# Mutations in a nanobody designed against a DUF7684 protein

The target was a DUF7684 domain-containing protein from Burkholderiales, possibly represented here by a single domain. The site examined spanned acidic helical surface, a strand and neighbouring loops.

Target sequence: MSYSGKIVLFSASGYRPERDDVFLRDLLAARIELFCAVGVDAEKWEDALDWICIGEDELGEYVIVTTAHKDESLAEVVAFAEAFETRVPHSVQVVHR

Starting nanobody (VHH): QVQLVESGGGLVQVGGSLRLSCVVSGSIFRYARIGWYRQAPGKRREMVADITKRGRTNYAGSVKGRFTISRDNAKKTSYLQMNNVKPEDTGVYYCRLLAGLAYWGQGTQVTVSS

Computed backbone of the complex, before any changes:
Amino acid sequence: MSYSGKIVLFSASGYRPERDDVFLRDLLAARIELFCAVGVDAEKWEDALDWICIGEDELGEYVIVTTAHKDESLAEVVAFAEAFETRVPHSVQVVHR
Amino acid sequence: QVQLVESGGGLVQVGGSLRLSCVVSGSIFRYARIGWYRQAPGKRREMVADITKRGRTNYAGSVKGRFTISRDNAKKTSYLQMNNVKPEDTGVYYCRLLAGLAYWGQGTQVTVSS
């Protein structure tokens, strides 16, 4: 699966570790630069990916920048991600879960 | 692009206090966890404290109750207040911005003397 370096995760039904942790680990393996969560459990999504980055790399060899947007529309979060400065340019990829 | 500059290190007597600062160039500061780490001679680098973008703090057991980490997003600066220092606190202190392949400062020496 190919991921952009900028992911906006629209969460319709919330964060479920058994379903979603494989996906989050794939994002870390892909070394994406930005993960923005919007919708249900946005802060739980943010915390989960933070934990995955820290737990697999005790010295934080690679850590994805995470944000949670509990009071913003998807369009507002996509605009935020588009404007976010990363090391290299990335298009924003919206992922629905 | 992103640079981290530590300052405030030096010689401090056992039981004394010292305040370290880490200034970060770049707007990414407010979106990243920032941490303080230390390395004594012959030992590997260890986490001392970190603080999330939302202000939640974590401390190594050896410094809990003595050290305080803080951040000022307007100044893009993290502080490590070191109180009641002990000889085992001697080492090079590094700040770290946890984003991507992690940005590290060059370190500032803290030496605790009796």

Numbering is sequential along each chain, not an antibody scheme. All structures and outcomes were computed, and binding was never measured. Each round mutated the binder's working design, the best found so far.

## Round 1

Gly100 to Tyr was combined with Ala102 to Asn in CDR3. Gly100 had made a backbone hydrogen bond with target Val63, and Ala102 had grazed target Glu61 and Arg87. Predicted binding after these mutations improved greatly, and both were carried forward. Tyr100 kept the backbone bond and packed against target Glu33, Tyr62, Val65 and Arg87, while Asn102 made only light contact. The ring probably covered surface left bare by glycine, although neither mutation was tested alone.

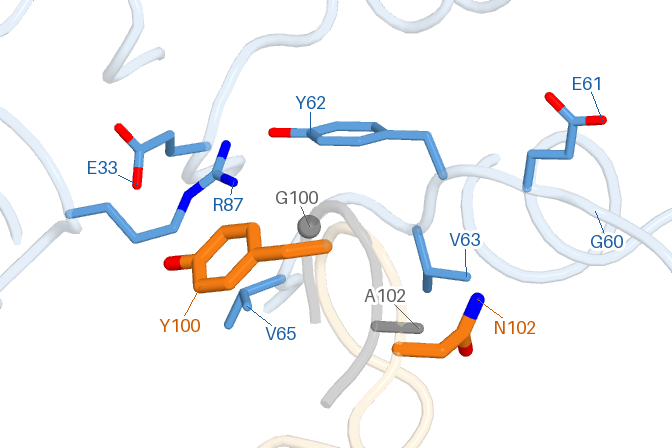
Gly100 to Tyr and Ala102 to Asn, with old side chains gray, new ones orange, and target residues including Glu33, Tyr62 and Arg87 blue. Dashes in these pictures mark polar contacts in a single prediction; some don't hold up in repeat predictions, and the text doesn't count them.

## Round 2

Tyr100 to Arg and Leu101 to Glu replaced two CDR3 residues that both rested on target Tyr62. The pair appeared to impair predicted binding severely and was discarded. No reliable pose emerged, so loss of the ring remained only a plausible cause.

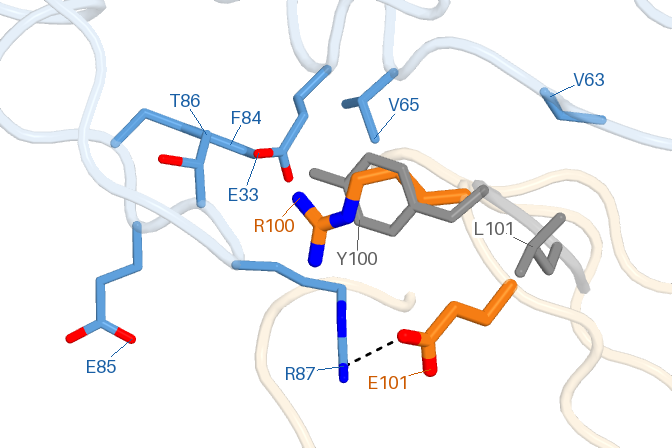
Tyr100 to Arg and Leu101 to Glu near target Glu33 and Arg87.

## Round 3

Lys53 to His accompanied Asn58 to Lys in CDR2. Lys53 had formed a salt bridge with target Glu46 and hydrogen bonds with target Thr66; Asn58 had no steady partner. The variant was expected to fall short of the working design and was dropped. His53 retained only a hydrogen bond to Glu46, and Lys58 paired with target Glu58. That new pair apparently could not offset losing lysine's reach and charge at position 53.

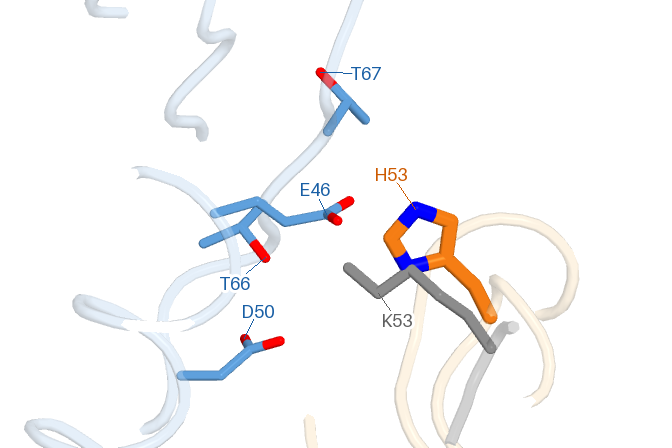
Lys53 to His near target Glu46 and Thr66.

## Round 4

Tyr31 to Phe in CDR1 was paired with Leu101 to Glu. Tyr31 had packed against target Thr67, Phe80 and Phe84, and Leu101 against target Tyr62. Predicted recognition was better than in the working design, and both mutations were kept. The packing partners stayed the same, while Glu101 added salt bridges to target Arg31 and Arg87. Charge pairing and a less polar ring may both have helped.

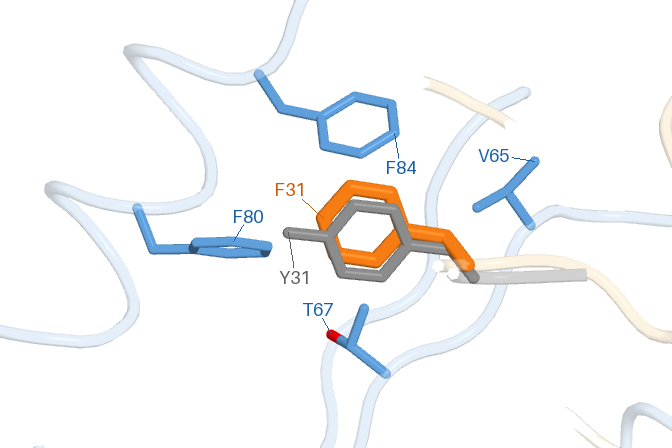
Tyr31 to Phe beside target Thr67, Phe80 and Phe84.

## Round 5

Ala99 to Pro altered a CDR3 residue that had only brushed target Val63 and Val65. The variant was predicted to bind far less tightly and was rejected. It had no dependable pose. Proline restricts the backbone and may have distorted the loop beside Tyr100.

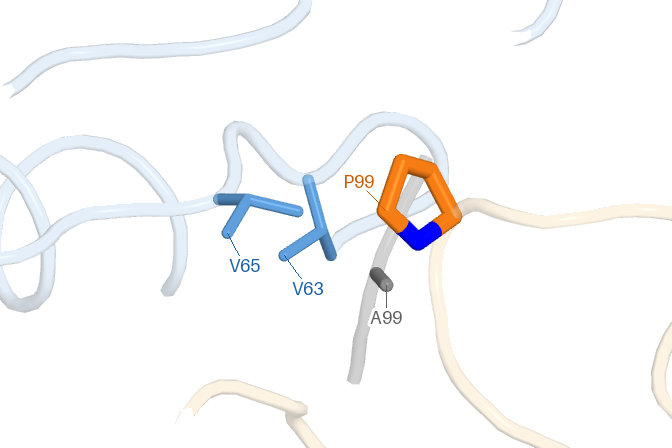
Ala99 to Pro near target Val63 and Val65.

## Round 6

Arg96 to Gly came with Asn102 to Tyr in CDR3. Both original residues had hydrogen-bonded to the target backbone at Gly60, and Arg96 also at Glu58. The mutations sharply lowered predicted affinity and were not retained. Neither replacement held a steady contact, and packing against target Ile54 and Tyr62 was lost elsewhere, suggesting that these bonds had helped seat the loop.

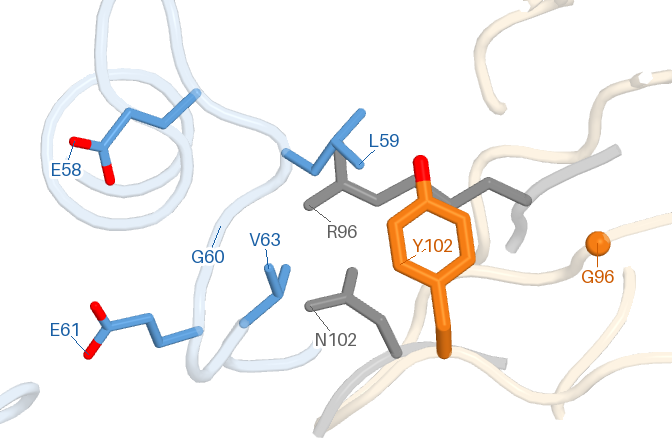
Arg96 to Gly and Asn102 to Tyr near target Glu58 and Gly60.

## Round 7

Arg33 to Gln changed a CDR1 residue that had packed against target Ile54. Modelled binding improved, and the mutation joined the working design. Gln33 only skimmed target Ile54 and Glu58, but binder Lys53 gained a salt bridge to target Asp50. The benefit may have been indirect, with the smaller, neutral side chain letting CDR2 settle.

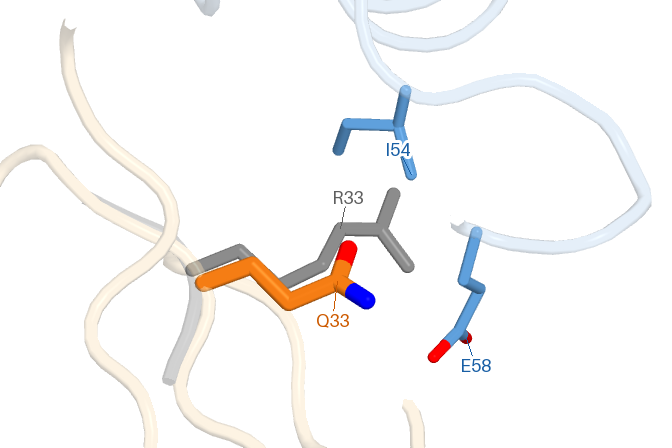
Arg33 to Gln near target Ile54 and Glu58.

## Round 8

Phe31 to Ala was combined with Arg96 to Glu. Phe31 had contacted target Val65, Thr67, Phe80 and Phe84, and Arg96 the backbone of target Glu58. The pair appeared to weaken modelled binding greatly and was discarded. The pose shifted, Ala31 reached only Phe84, and Glu96 found no steady partner. Lost hydrophobic bulk and a negative charge near an acidic loop probably both mattered.

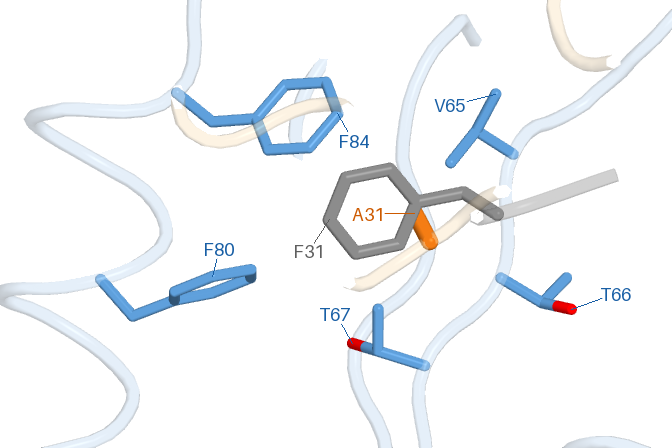
Phe31 to Ala near target Val65, Phe80 and Phe84.

## Round 9

Arg56 to Ser in CDR2 accompanied Leu98 to His in CDR3. Arg56 had paired with target Asp47, and Leu98 had packed against target Ile54. The variant was expected to fall far below the working design and was dropped. Ser56 made no lasting contact, and His98 lay against target Gly60 and Val63 instead, hydrogen-bonding to the Gly60 backbone. This apparently could not replace the salt bridge and hydrophobic contact.

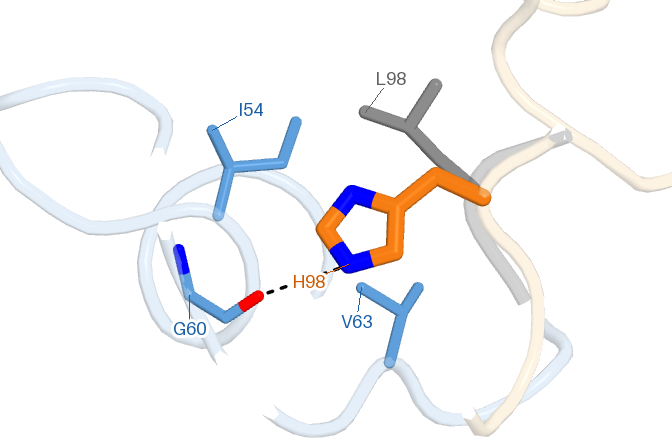
Leu98 to His near target Ile54, Gly60 and Val63.

## Round 10

Phe31 to Tyr and Tyr100 to Gly restored two starting residues. Phe31 had occupied the target's Phe80 patch; Tyr100 had hydrogen-bonded to target Glu33 besides packing around it. Predicted recognition was much poorer, and neither reversion was kept. Tyr31 lost Phe80, and Gly100 retained only its backbone bond, consistent with the ring at position 100 supplying important packing.

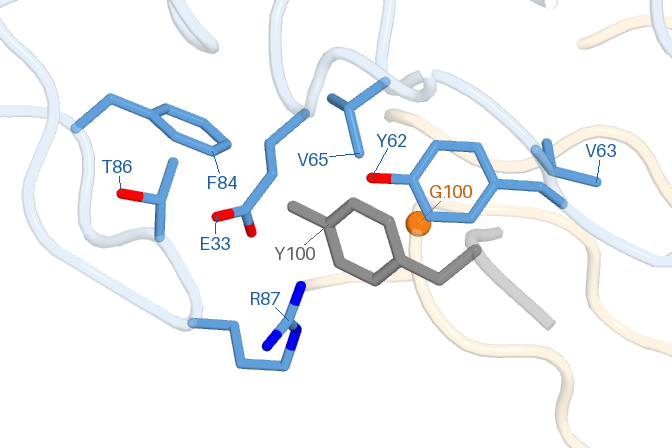
Tyr100 to Gly near target Glu33, Tyr62 and Val63.

## Round 11

Tyr100 to Asn and Glu101 to Gly replaced residues that both contacted target Tyr62 and Arg87. The variant was predicted to bind much less tightly and was rejected. Asn100 still hydrogen-bonded to target Glu33, but both Tyr62 contacts and both salt bridges of Glu101 disappeared. Polar bonding at position 100 seemed insufficient to compensate.

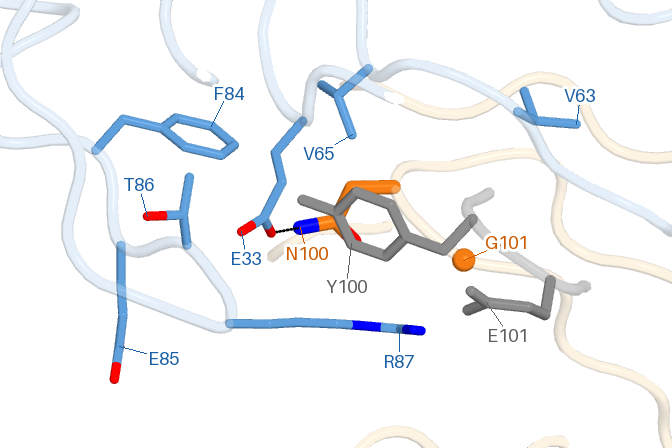
Tyr100 to Asn and Glu101 to Gly near target Glu33 and Arg87.

## Round 12

Ile34 to Leu in CDR1 came with Tyr100 to Leu. Ile34 had no steady target contact, whereas Tyr100 lay between target Glu33, Tyr62, Val65 and Arg87. Predicted affinity dropped steeply, and the pair was discarded. Leu34 grazed target Leu59; Leu100 lost Tyr62 and the Glu33 hydrogen bond. Hydrophobicity alone may not have matched an aromatic ring.

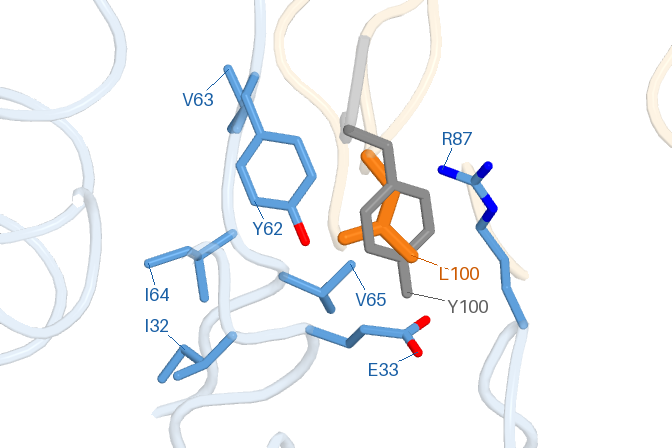
Tyr100 to Leu near target Glu33, Tyr62 and Val65.

## Round 13

Arg54 to Ala in CDR2 was paired with Tyr100 to Arg. Arg54 had formed salt bridges with target Glu46 and Asp47, and Tyr100 had covered target Val65 and its neighbours. Computed binding was greatly reduced, and the working design stood. No trustworthy pose was obtained, possibly because two separate anchors were removed together.

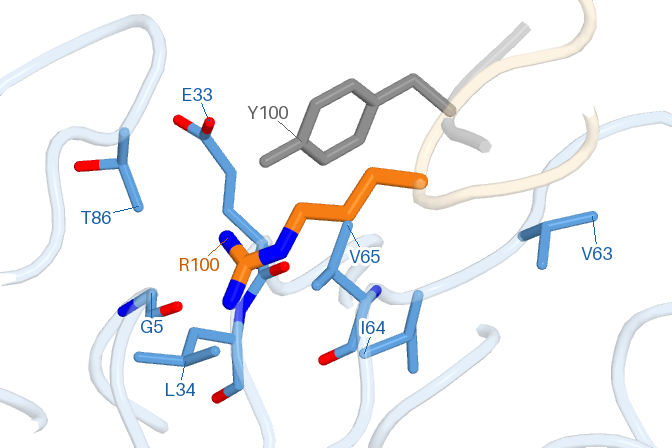
Tyr100 to Arg, overlaid on the earlier design's pose, near target Glu33 and Val65.

## Round 14

Arg96 to His and Tyr100 to Lys replaced CDR3 residues that had engaged the target's Glu58 backbone and the surface around its Glu33, respectively. The mutations appeared to impair predicted binding severely and were dropped. The pose was again uncertain. Like arginine, lysine at position 100 lacked a ring and may have been repelled by target Arg87.

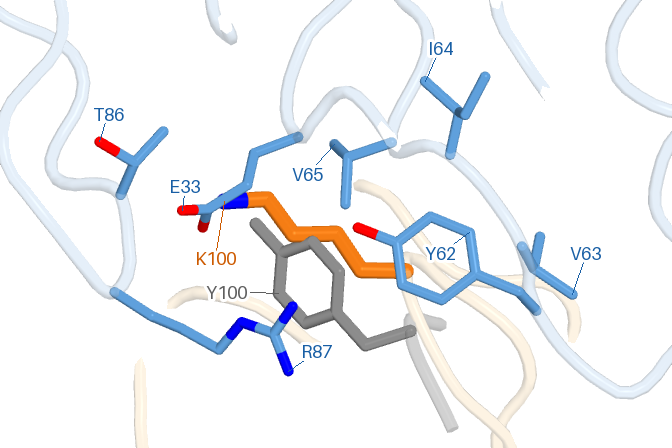
Tyr100 to Lys, overlaid on the earlier design's pose, near target Glu33 and Arg87.

## Round 15

Asp50 to Met changed a binder CDR2 residue lying close to the like-charged target Glu58. The variant was expected to fall well short of the working design and was rejected. Met50 packed against target Trp51 and Ile54, while binder framework residue Tyr37 lost its hydrogen bond to Glu58. These contacts did not readily explain so large a decline.

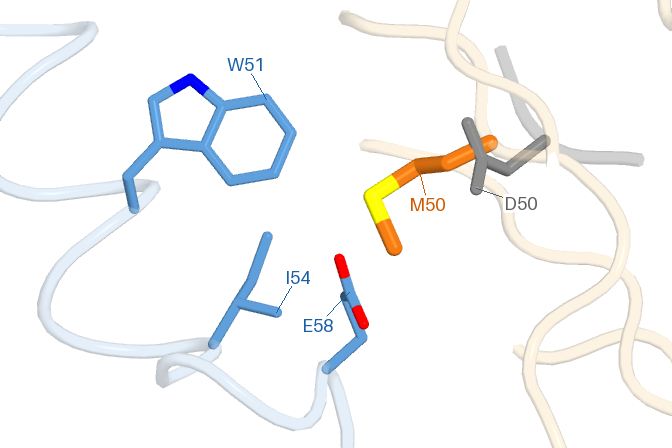
Asp50 to Met near target Trp51, Ile54 and Glu58.

## Round 16

Tyr100 to Trp accompanied Glu101 to Asp. Tyr100 had bonded to target Glu33, and Glu101 to target Arg31 and Arg87. Predicted recognition was about equal to that of the working design, which stayed unchanged. Trp100 preserved the packing, added target Thr86 and hydrogen-bonded to the Glu33 backbone; Asp101 kept both salt bridges. An aromatic residue followed by an acid seemed to be the essential feature.

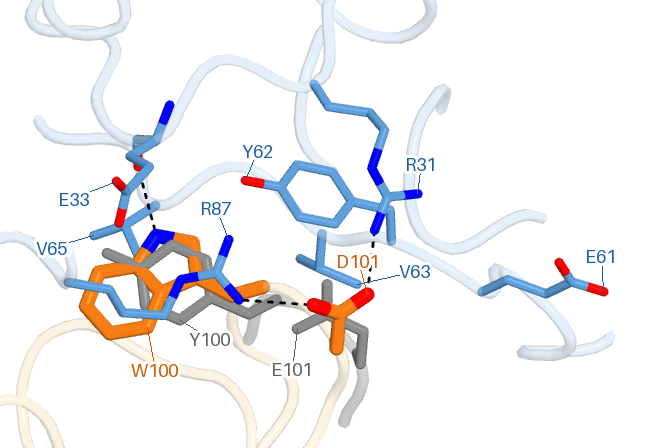
Tyr100 to Trp and Glu101 to Asp near target Arg31, Glu33 and Arg87.

## Round 17

Phe31 to Trp was combined with Asn102 to Lys. Phe31 had spanned target Val65, Thr67, Phe80 and Phe84, and Asn102 had bonded to the target Gly60 backbone. The variant was predicted to bind far more weakly and was discarded. Trp31 lost only Val65, while Lys102 kept the bond and added packing. These modest changes left the outcome largely unexplained.

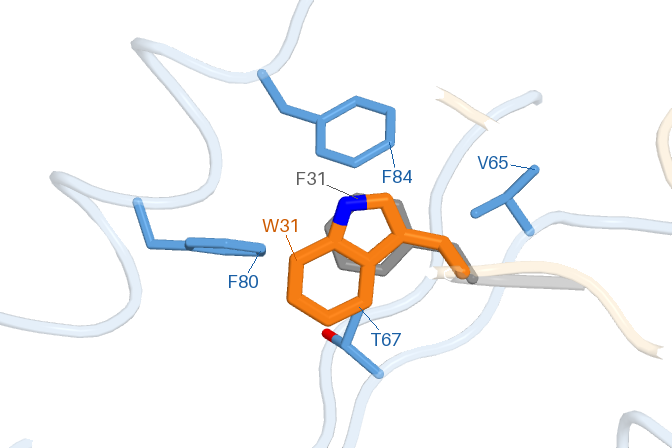
Phe31 to Trp near target Val65, Phe80 and Phe84.

## Round 18

Tyr100 to Ser removed the ring lying against target Glu33, Tyr62, Val65 and Arg87. It greatly lowered predicted affinity and was not kept. No convincing pose remained. As a lone mutation, it gave the clearest indication that this side chain anchored the complex.

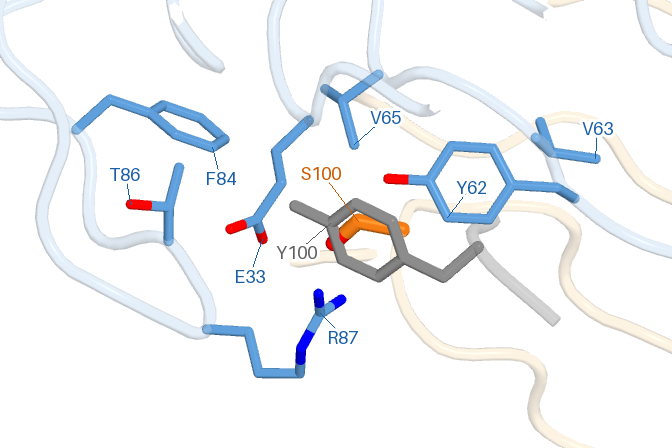
Tyr100 to Ser near target Glu33, Tyr62 and Arg87.

## Final design and target preferences

The best design came from round 7 and carried Tyr31 to Phe, Arg33 to Gln, Gly100 to Tyr, Leu101 to Glu and Ala102 to Asn. It was predicted to bind far better than the starting nanobody, with a confidently modelled interface.

Final sequence: QVQLVESGGGLVQVGGSLRLSCVVSGSIFRFAQIGWYRQAPGKRREMVADITKRGRTNYAGSVKGRFTISRDNAKKTSYLQMNNVKPEDTGVYYCRLLAYENYWGQGTQVTVSS

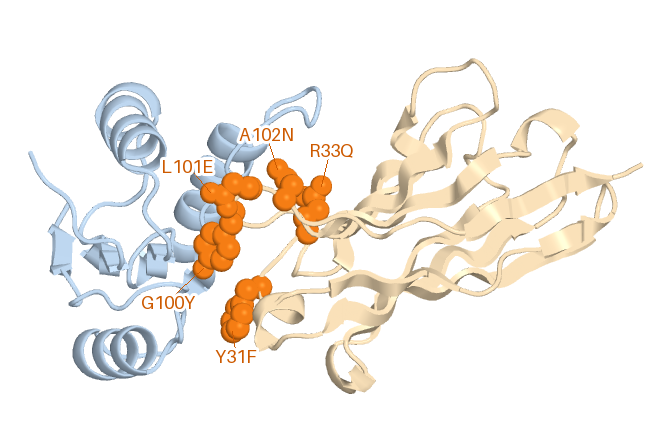
The final complex, with the target pale blue, the binder pale orange and side chains differing from the start as orange spheres.

The predictions favored an aromatic residue at binder position 100, followed by an acid facing target Arg31 and Arg87. They also favored Phe31 on the target's Phe80 and Phe84 patch, Gln over Arg at position 33, and basic residues at 53, 54 and 56 against the acidic helix. Arg96 and Asn102 bonded to the target's loop backbone, and Leu98 covered target Ile54. Most of these preferences rested on paired mutations. The predictions disfavored every nonaromatic residue tried at position 100, proline at 99, and methionine in place of binder Asp50, despite that aspartate's apparent charge clash.